A binder for this barstar (barnase inhibitor) domain-containing protein from Pseudomonadota faces a surface where aromatic and aliphatic side chains lie among charges and exposed backbone. The chemical problem is to bury the nonpolar parts without taking water from polar groups that are then left without a partner. Every structure, contact and binding outcome described here comes from computation, and none has been measured.

Target sequence: MRFKKLSEFNFSDFAPSYDASKVFYARIDPDIYSSDELLKSLYYILWFPGYFGFNWNALHDCLGDFGWISCRKVVLVHESLPKLPEMELKIYLEVLRDSVLNWSNKEEHEFEVFFRSVDRSEVARILGDWNLRDGGT

Starting minibinder, 84 residues: MSERERRDELFERVFEIVKETFLELAEQGKLDDLLAVGRVAYSRISEEDIRGLAYINGMTPEEFRELLPERMLSVLRDYREEYQ

Backbone model:
């Protein structure tokens, strides 16, 4: 339920189940150890256009477009956090958060991002978001 | 070989089939209906590869096959623009 979210992200112990005819569902591989691997994985699982530039700005543009996806709802699930250097992981998380927010007032698409419950504290720490860390204790 | 590398090879193999099928049908003058081109292409993808793609996208192979032509459409449009 949206009002129970402490951030733009969803934290769940279960992979979400959706009607495949209405939802574009994509699952990130847990064995990602670099930004290049992450960007290549996203390119494939979200079916980015062939002109994708494999950088953070290109990712932001694609996650804000979704013009090649007919489904209204796009769901990205992380089975674990990508094992990137912290600075790069922060950039990725900021891009995801910005992209979720960009779609929040638009009707063409809806973008949902999921992480596992065990990753909640690390995501909150990296983003500096006290609501994610249960009120900043 | 890592799980990620196996997945990359899966996608590369699938897109190679799609591009080869596109070029074959282009030479036959059969590009008017890109959904039909897509249907020919994915009929050539092995059942094992369909299962792999479906798993990545959180659906059954049957569900994935039904959605695949539509998901390929932007790729095929790009190929047609390049081919003219």
């Amino acid at each position: 339920m949206r009002f129970k979210k402490l951030s733009e992200f969803n934290f769940s112990d279960f992979a979400p189940s959706y009607d495949a005819s209405k939802v574009f569902y994509a699952r990130i591989d847990p064995d990602i150890y670099s930004s290049d691997e992450l960007l290549k994985s996203l390119y494939y699982i979200l079916w980015f256009p062939g002109y994708f530039g494999f950088n953070w700005n290109a990712l932001h543009d694609c996650l804000g477009d979704f013009g090649w996806i007919s489904c209204r709802k796009v769901v990205l699930v992380h089975e674990s956090l990508p094992k990137l250097p912290e600075m790069e992981l922060k950039i990725y998380l900021e891009v995801l958060r910005d992209s979720v927010l960009n779609w929040s007032n638009k009707e063409e698409h809806e973008f949902e991002v999921f992480f596992r419950s065990v990753d909640r504290s690390e995501v909150a720490r990296i983003l500096g978001d006290w609501n994610l860390r249960d009120g900043g204790t | 070989m890592s799980e990620r590398e196996r997945r990359d090879e899966l996608f590369e193999r699938v897109f190679e089939i799609v591009k080869e099928t596109f070029l074959e049908l282009a030479e036959q003058g059969k590009l008017d209906d890109l959904l039909a081109v897509g249907r020919v292409a994915y009929s050539r993808i092995s059942e094992e590869d369909i299962r792999g793609l479906a798993y990545i996208n959180g659906m059954t192979p049957e569900e994935f096959r039904e959605l695949l032509p539509e998901r390929m459409l932007s790729v095929l449009r790009d190929y047609r623009e390049e081919y003219q």

Q: How does F11I, in the binder's first helix, compare with the start?

A: It is disfavored by the calculation. An aromatic ring gives way to a smaller, branched side chain, but neither design has a reliable placement on the target, so contacts cannot explain the result. The start remains the running best.

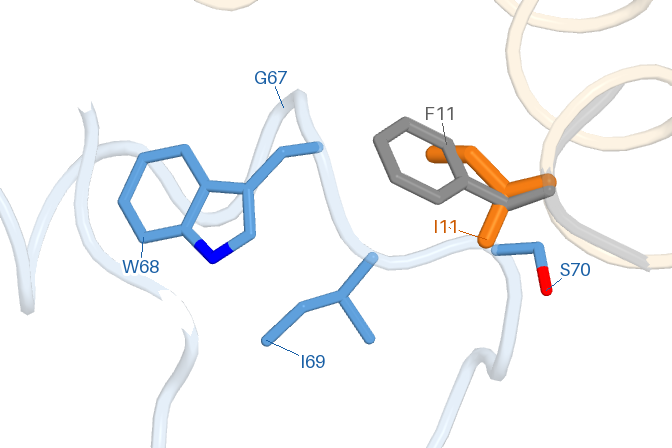
F11I near target Trp68, Ile69 and Ser70, with the earlier binder laid onto the new pose, the old side chain gray, the new one orange and target residues blue. In every panel, a dashed line is a polar contact in that particular model; the text goes by what most predictions agree on, which may be fewer bonds.

Q: What does L68I do in the fourth helix?

A: Computed binding stays about level, and the change is not kept. It only moves a branch in a nonpolar side chain, and the binder's placement remains uncertain.

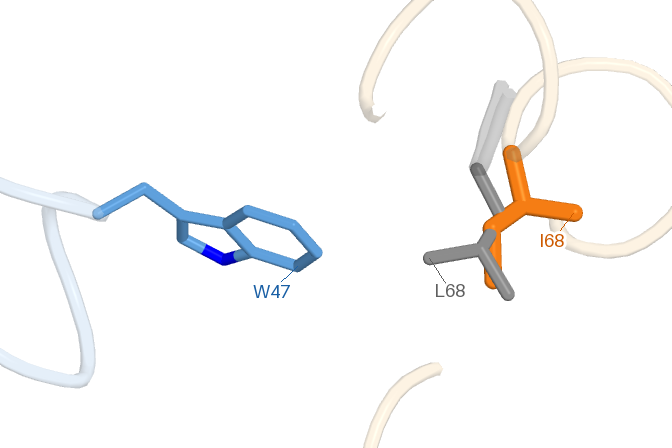
L68I beside target Trp47.

Q: What follows from R4N in the first helix?

A: Computed binding goes down, so binder Arg4 stays. A long, positive side chain becomes a short, neutral one, but there is no dependable pose from which to read a cause.

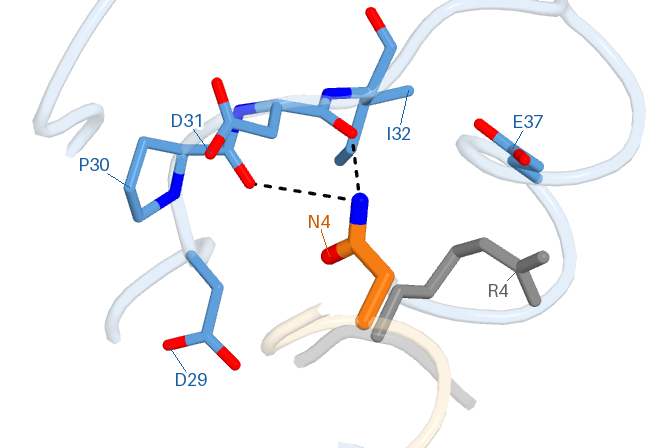
R4N with target Asp29, Asp31 and Glu37.

Q: How does D8F, one turn along that helix, fare?

A: The calculation favors it, and it becomes the running best. The binder now has a defined pose, with its Phe8 against Lys40 and Tyr44 on a target helix. A plausible reason is that aspartate offered too little hydrocarbon surface to rest against these side chains.

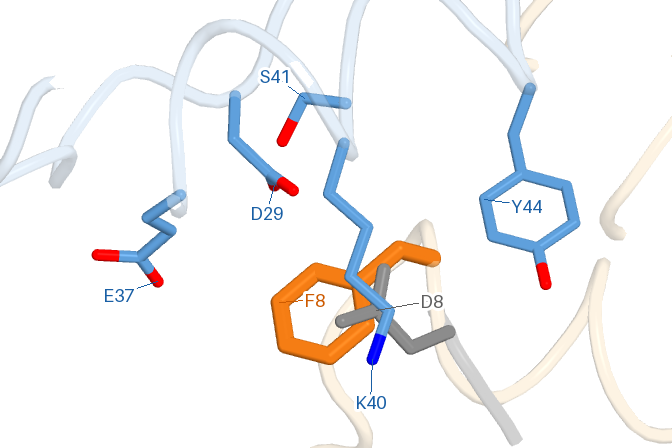
D8F with target Glu37, Lys40, Ser41 and Tyr44.

Q: With D8F in place, what does N57Y do in the third helix?

A: Computed binding goes up, and the change is carried forward. Binder Asn57 hydrogen-bonded to the backbone of target Tyr25 and Ile45. Tyrosine keeps the Ile45 bond, adds one to target Trp47, and lies against target Phe24, Ala26, Ile45 and Trp47. A large ring that also forms hydrogen bonds appears to suit this nonpolar patch and its exposed backbone.

Elsewhere, binder Arg4 now meets target Asp29, binder Tyr55 hydrogen-bonds to target Glu79, and binder Arg71 bonds to the backbone of target Val23.

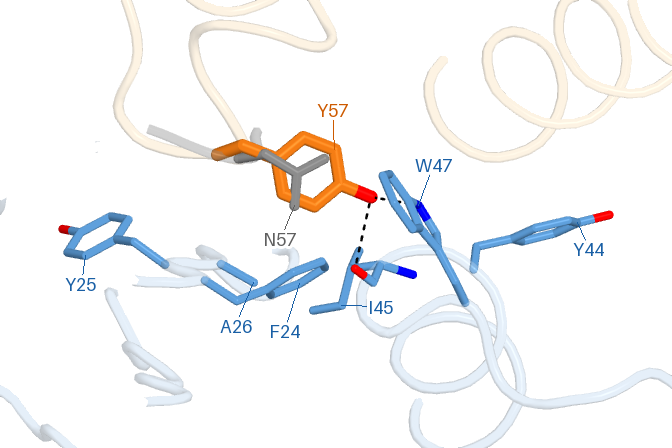
N57Y with target Phe24, Ala26, Ile45 and Trp47.

Q: What happens with Y57I/R71T?

A: The variant is strongly disfavored by the calculation and loses its defined pose. Isoleucine lacks the ring and hydroxyl of binder Tyr57. Threonine is probably too short to replace binder Arg71, which reached from the fourth helix to target Phe24 and the backbone of target Ala20 and Val23. The two effects cannot be separated.

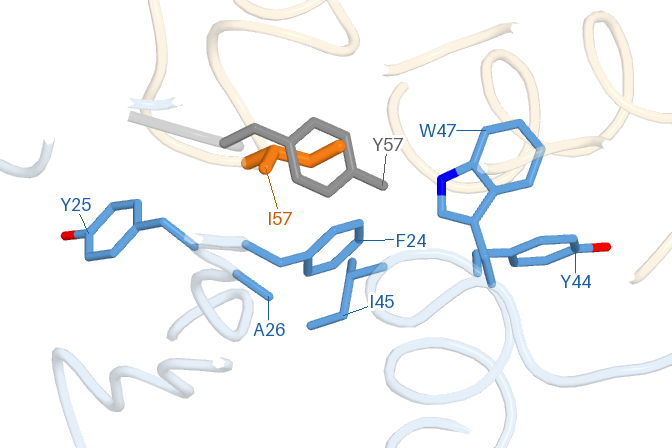
Y57I with target Phe24, Ala26, Ile45 and Trp47.

Q: How does E12W/R71A compare with the running best?

A: Computed binding goes down sharply, and the binder can no longer be placed reliably. Tryptophan cannot make the salt bridge that binder Glu12, in the first helix, formed with target Lys40 while also hydrogen-bonding to target Tyr44. Alanine removes the side chain through which binder Arg71 bonded to the target backbone. Either loss, or both, could be responsible.

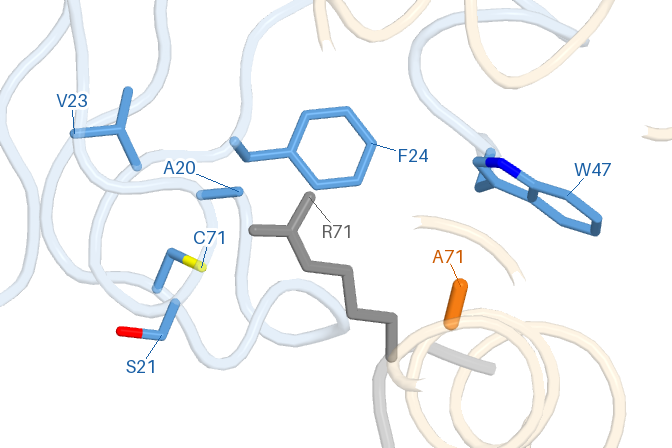
R71A with target Ala20, Val23 and Phe24.

Q: What about Y55F/G58L, in the third helix and the following loop?

A: The calculation heavily disfavors the pair, and no clear pose remains. Binder Tyr55 rested on target Arg27 and hydrogen-bonded to target Glu79, which phenylalanine has no hydroxyl to do. Binder Gly58 only grazed target Tyr25 and Arg27, and leucine there may crowd the strand or strain the loop. Neither change is tested alone.

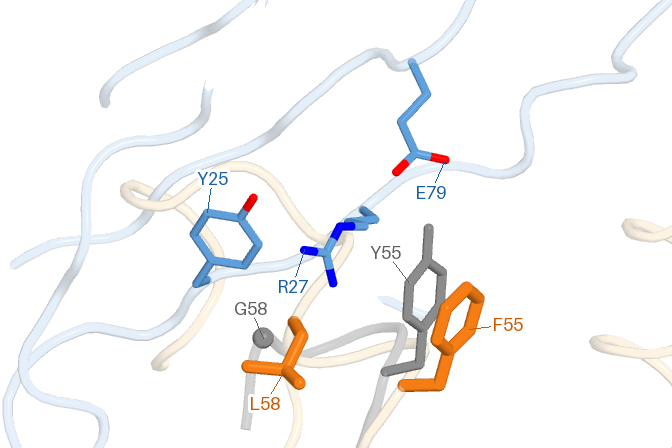
Y55F/G58L laid onto the earlier design's pose, with target Tyr25, Arg27 and Glu79.

Q: What is the effect of F8E?

A: Computed binding is essentially unchanged, and binder Phe8 is retained. Its ring lay against target Lys40, Ser41 and Tyr44, whereas glutamate lies along Lys40 and forms a salt bridge with it. That pairing may offset the reduced packing and the lost bond between binder Tyr55 and target Glu79. Since glutamate is tolerated, the original aspartate was probably limited more by reach than by charge.

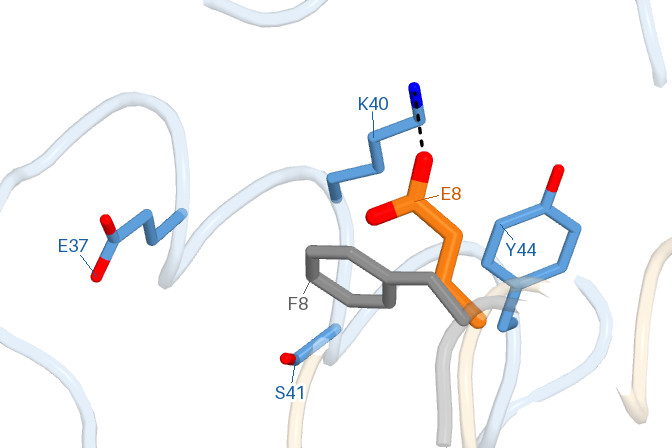
F8E with target Lys40, Ser41 and Tyr44.

Q: Where does Y55H/L67Q stand?

A: It is strongly disfavored by the calculation. Binder His55 only brushes target Arg27 and lacks tyrosine's hydrogen bonds to that residue and target Glu79. In the fourth helix, binder Gln67 trades leucine's packing against target Ala20 and Ser21 for a bond to the Ala20 backbone. Binder Ile56 and Arg71 also lose their bonds to the target backbone, suggesting that the disturbance spreads.

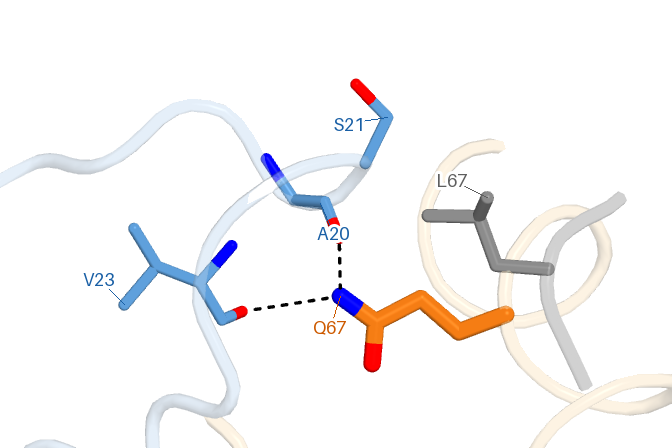
L67Q with target Ala20, Ser21 and Val23.

Q: What does L68F do?

A: The calculation has no clear preference, so the running best stands. Binder Leu68 touched target Trp47, while phenylalanine finds no lasting contact. This particular contact therefore seems dispensable.

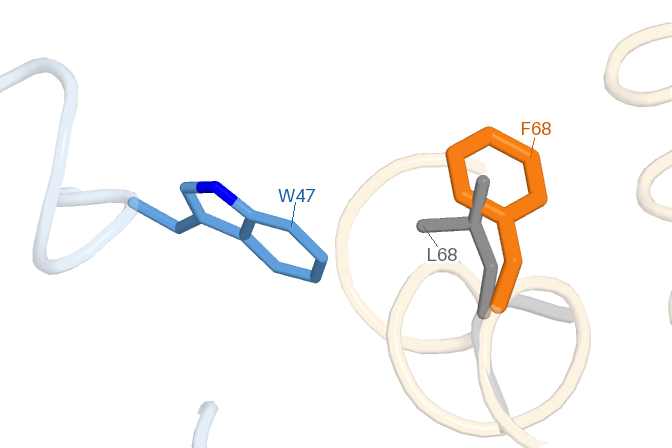
L68F beside target Trp47.

Q: How does F11Y/Y55E fare?

A: Computed binding goes down steeply. Binder Tyr11 rests on target Tyr44 and Ile45 just as phenylalanine did. Binder Glu55 keeps the backbone bond to target Arg27 but loses the packing there and the bond to target Glu79, whose charge may repel it. Binder Glu12 gains packing against target Tyr44, and binder Arg4 leaves target Asp29. The contacts point toward position 55 without isolating it.

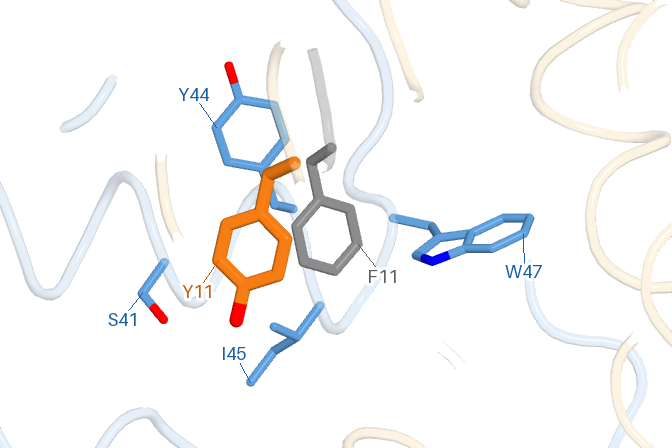
F11Y with target Tyr44, Ile45 and Trp47.

Q: What comes of Y42I/L68I?

A: The calculation favors this variant, and both changes enter the running best. The contacts do not explain why. Binder position 42, in the second helix, has no lasting target contact before or after, and binder Ile68 meets target Trp47 as leucine did. L68I was neutral earlier, but in a binder without a defined pose, so the credit cannot be assigned.

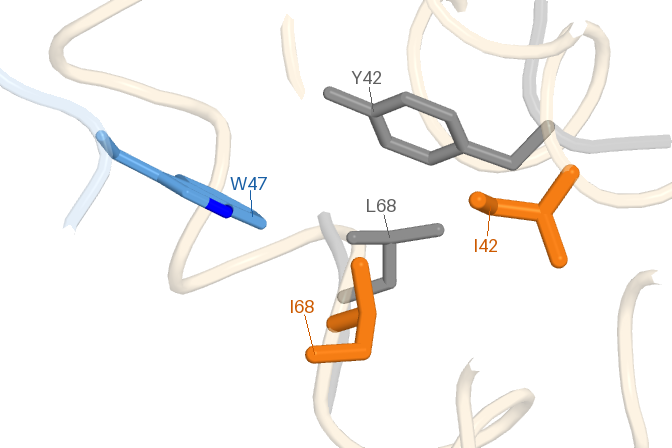
Y42I/L68I, shown with target Trp47.

Q: On this new background, what does L67V do?

A: Computed binding holds steady, and the change is left behind. The shorter valine keeps leucine's contact with target Ser21 but loses target Ala20, while binder Glu12 gains a hydrogen bond to target Tyr44. Some trimming seems tolerable beside this target loop.

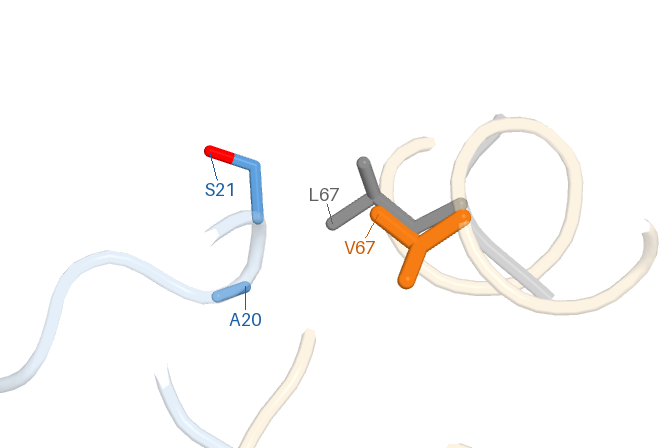
L67V with target Ala20 and Ser21.

Q: How does R7K/E63D compare?

A: It is neither favored nor disfavored by the calculation and is not kept. Binder Arg7 formed a salt bridge with target Asp29. Lysine instead pairs with target Glu37 and bonds to the backbone of target Asp31, so one charge pair may substitute for another. Binder Arg4 gains contact with target Tyr33, and binder position 63 only skims target Ala20 either way.

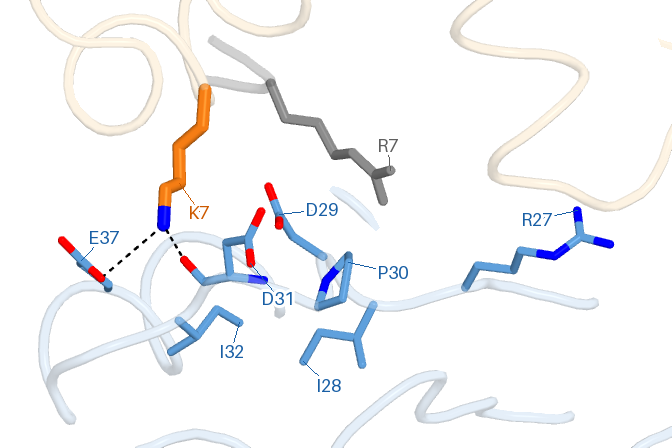
R7K with target Asp29, Asp31 and Glu37.

Q: What happens with F8L?

A: Computed binding is about the same, and binder Phe8 stays. Leucine retains contact with target Lys40 and Tyr44 but gives up target Glu37 and Ser41. Binder Glu12 loses its salt bridge, while binder Arg4 meets target Tyr33 and binder Ser74 bonds to the backbone of target Trp68. Position 8 apparently does not require a ring.

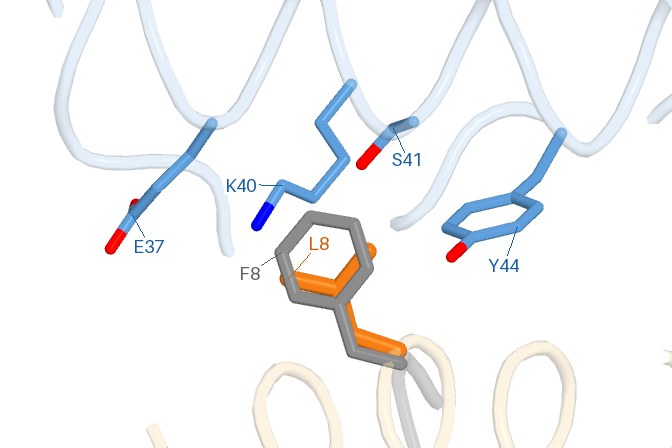
F8L with target Glu37, Lys40, Ser41 and Tyr44.

Q: What is the result of Y57I/M72W?

A: The calculation disfavors it by a wide margin. Binder Ile57 merely grazes target Tyr25 and Ala26, losing tyrosine's packing and hydrogen bonds, and binder Tyr55 loses its bond to target Glu79. Binder Trp72 touches target Trp47 as methionine did, and binder Phe15 joins it there. The vacated patch at position 57 is the likelier cause, though M72W may contribute.

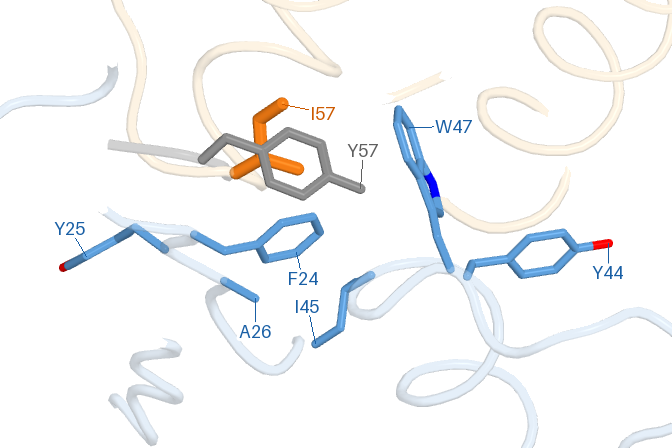
Y57I with target Tyr25, Ala26, Ile45 and Trp47.

Q: And Y57E/E63T?

A: Computed binding goes far down. Binder Glu57 makes only glancing contact with the patch that tyrosine covered, plausibly because a carboxylate is costly to bury there. Binder Tyr55 loses its packing on target Arg27 and its bond to target Glu79, and binder Ile56 loses its backbone bond to Arg27. New contacts from binder Phe15 to target Trp47 and from binder Glu70 to target Ser70 do not compensate. Binder position 63 still hardly meets target Ala20, making it the less likely cause.

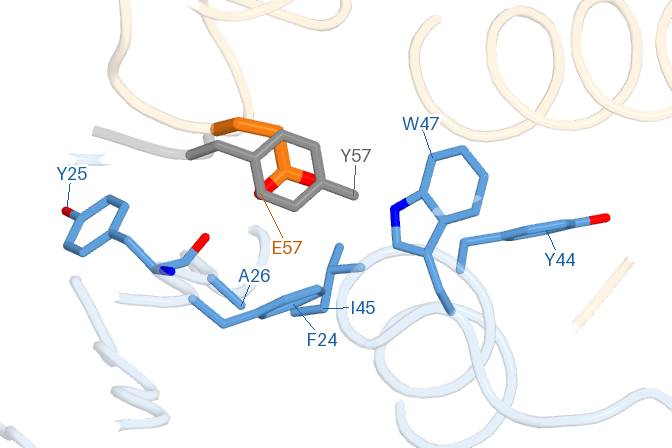
Y57E with target Tyr25, Ala26, Ile45 and Trp47.

Q: How does F11Y/Y57W fare?

A: Computed binding goes up, and both changes are kept. Binder Trp57 covers target Ala26, Ile45 and Trp47 and preserves the bond to the Ile45 backbone, though it gives up tyrosine's contact with target Phe24 and hydrogen bond to Trp47. Binder Tyr11 keeps phenylalanine's contacts with target Tyr44 and Ile45. Binder Phe15 and Val75 now meet target Trp47, while binder Arg71 leaves it. Better nonpolar enclosure of that residue may explain the gain, which belongs to the pair.

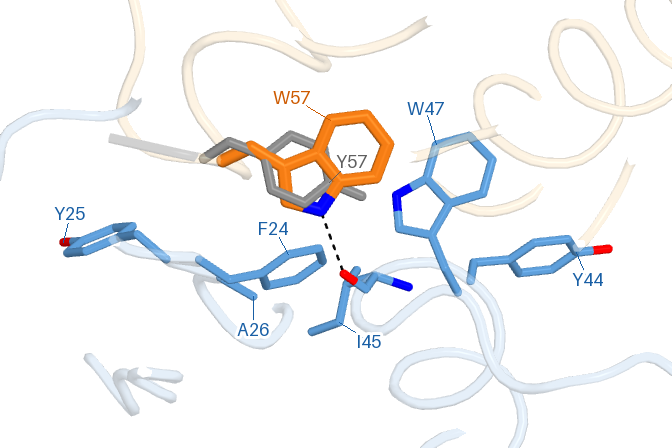
Y57W with target Ala26, Ile45 and Trp47.

This variant is the best overall. It carries D8F/F11Y/Y42I/N57W/L68I, has a confidently predicted interface, and is strongly favored by the calculation over the start.

Final sequence: MSERERRFELYERVFEIVKETFLELAEQGKLDDLLAVGRVAISRISEEDIRGLAYIWGMTPEEFRELIPERMLSVLRDYREEYQ

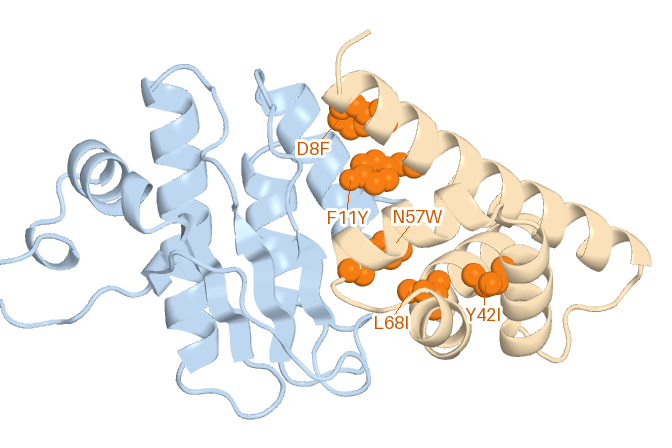
The whole final complex, with the target pale blue, the binder pale orange and the side chains that differ from the start as orange spheres.

The predictions favor a large aromatic side chain that can donate a hydrogen bond at binder position 57, either tyrosine or tryptophan, set against target Ala26, Ile45 and Trp47. They also favor keeping binder Tyr55 against target Arg27 and Glu79, the backbone bond from binder Ile56 to target Arg27, and binder Arg71 within reach of the backbone of target Ala20 and Val23.

Binder position 8 appears to need a side chain that can lie against target Lys40, with phenylalanine, leucine and glutamate serving about equally. In the final model, binder Arg4 and Arg7 pair with target Glu37 and Asp29, a ring at binder position 11 covers target Tyr44 and Ile45, and nonpolar side chains at binder positions 15, 68, 72 and 75 surround target Trp47.

The calculations argue against aspartate at binder position 8 and asparagine at 57 and, in the starting design, against asparagine at 4 and isoleucine at 11. The largest drops in computed binding accompany isoleucine or glutamate at 57, or replacement of binder Tyr55 or Arg71, although each of these comes paired with a second change.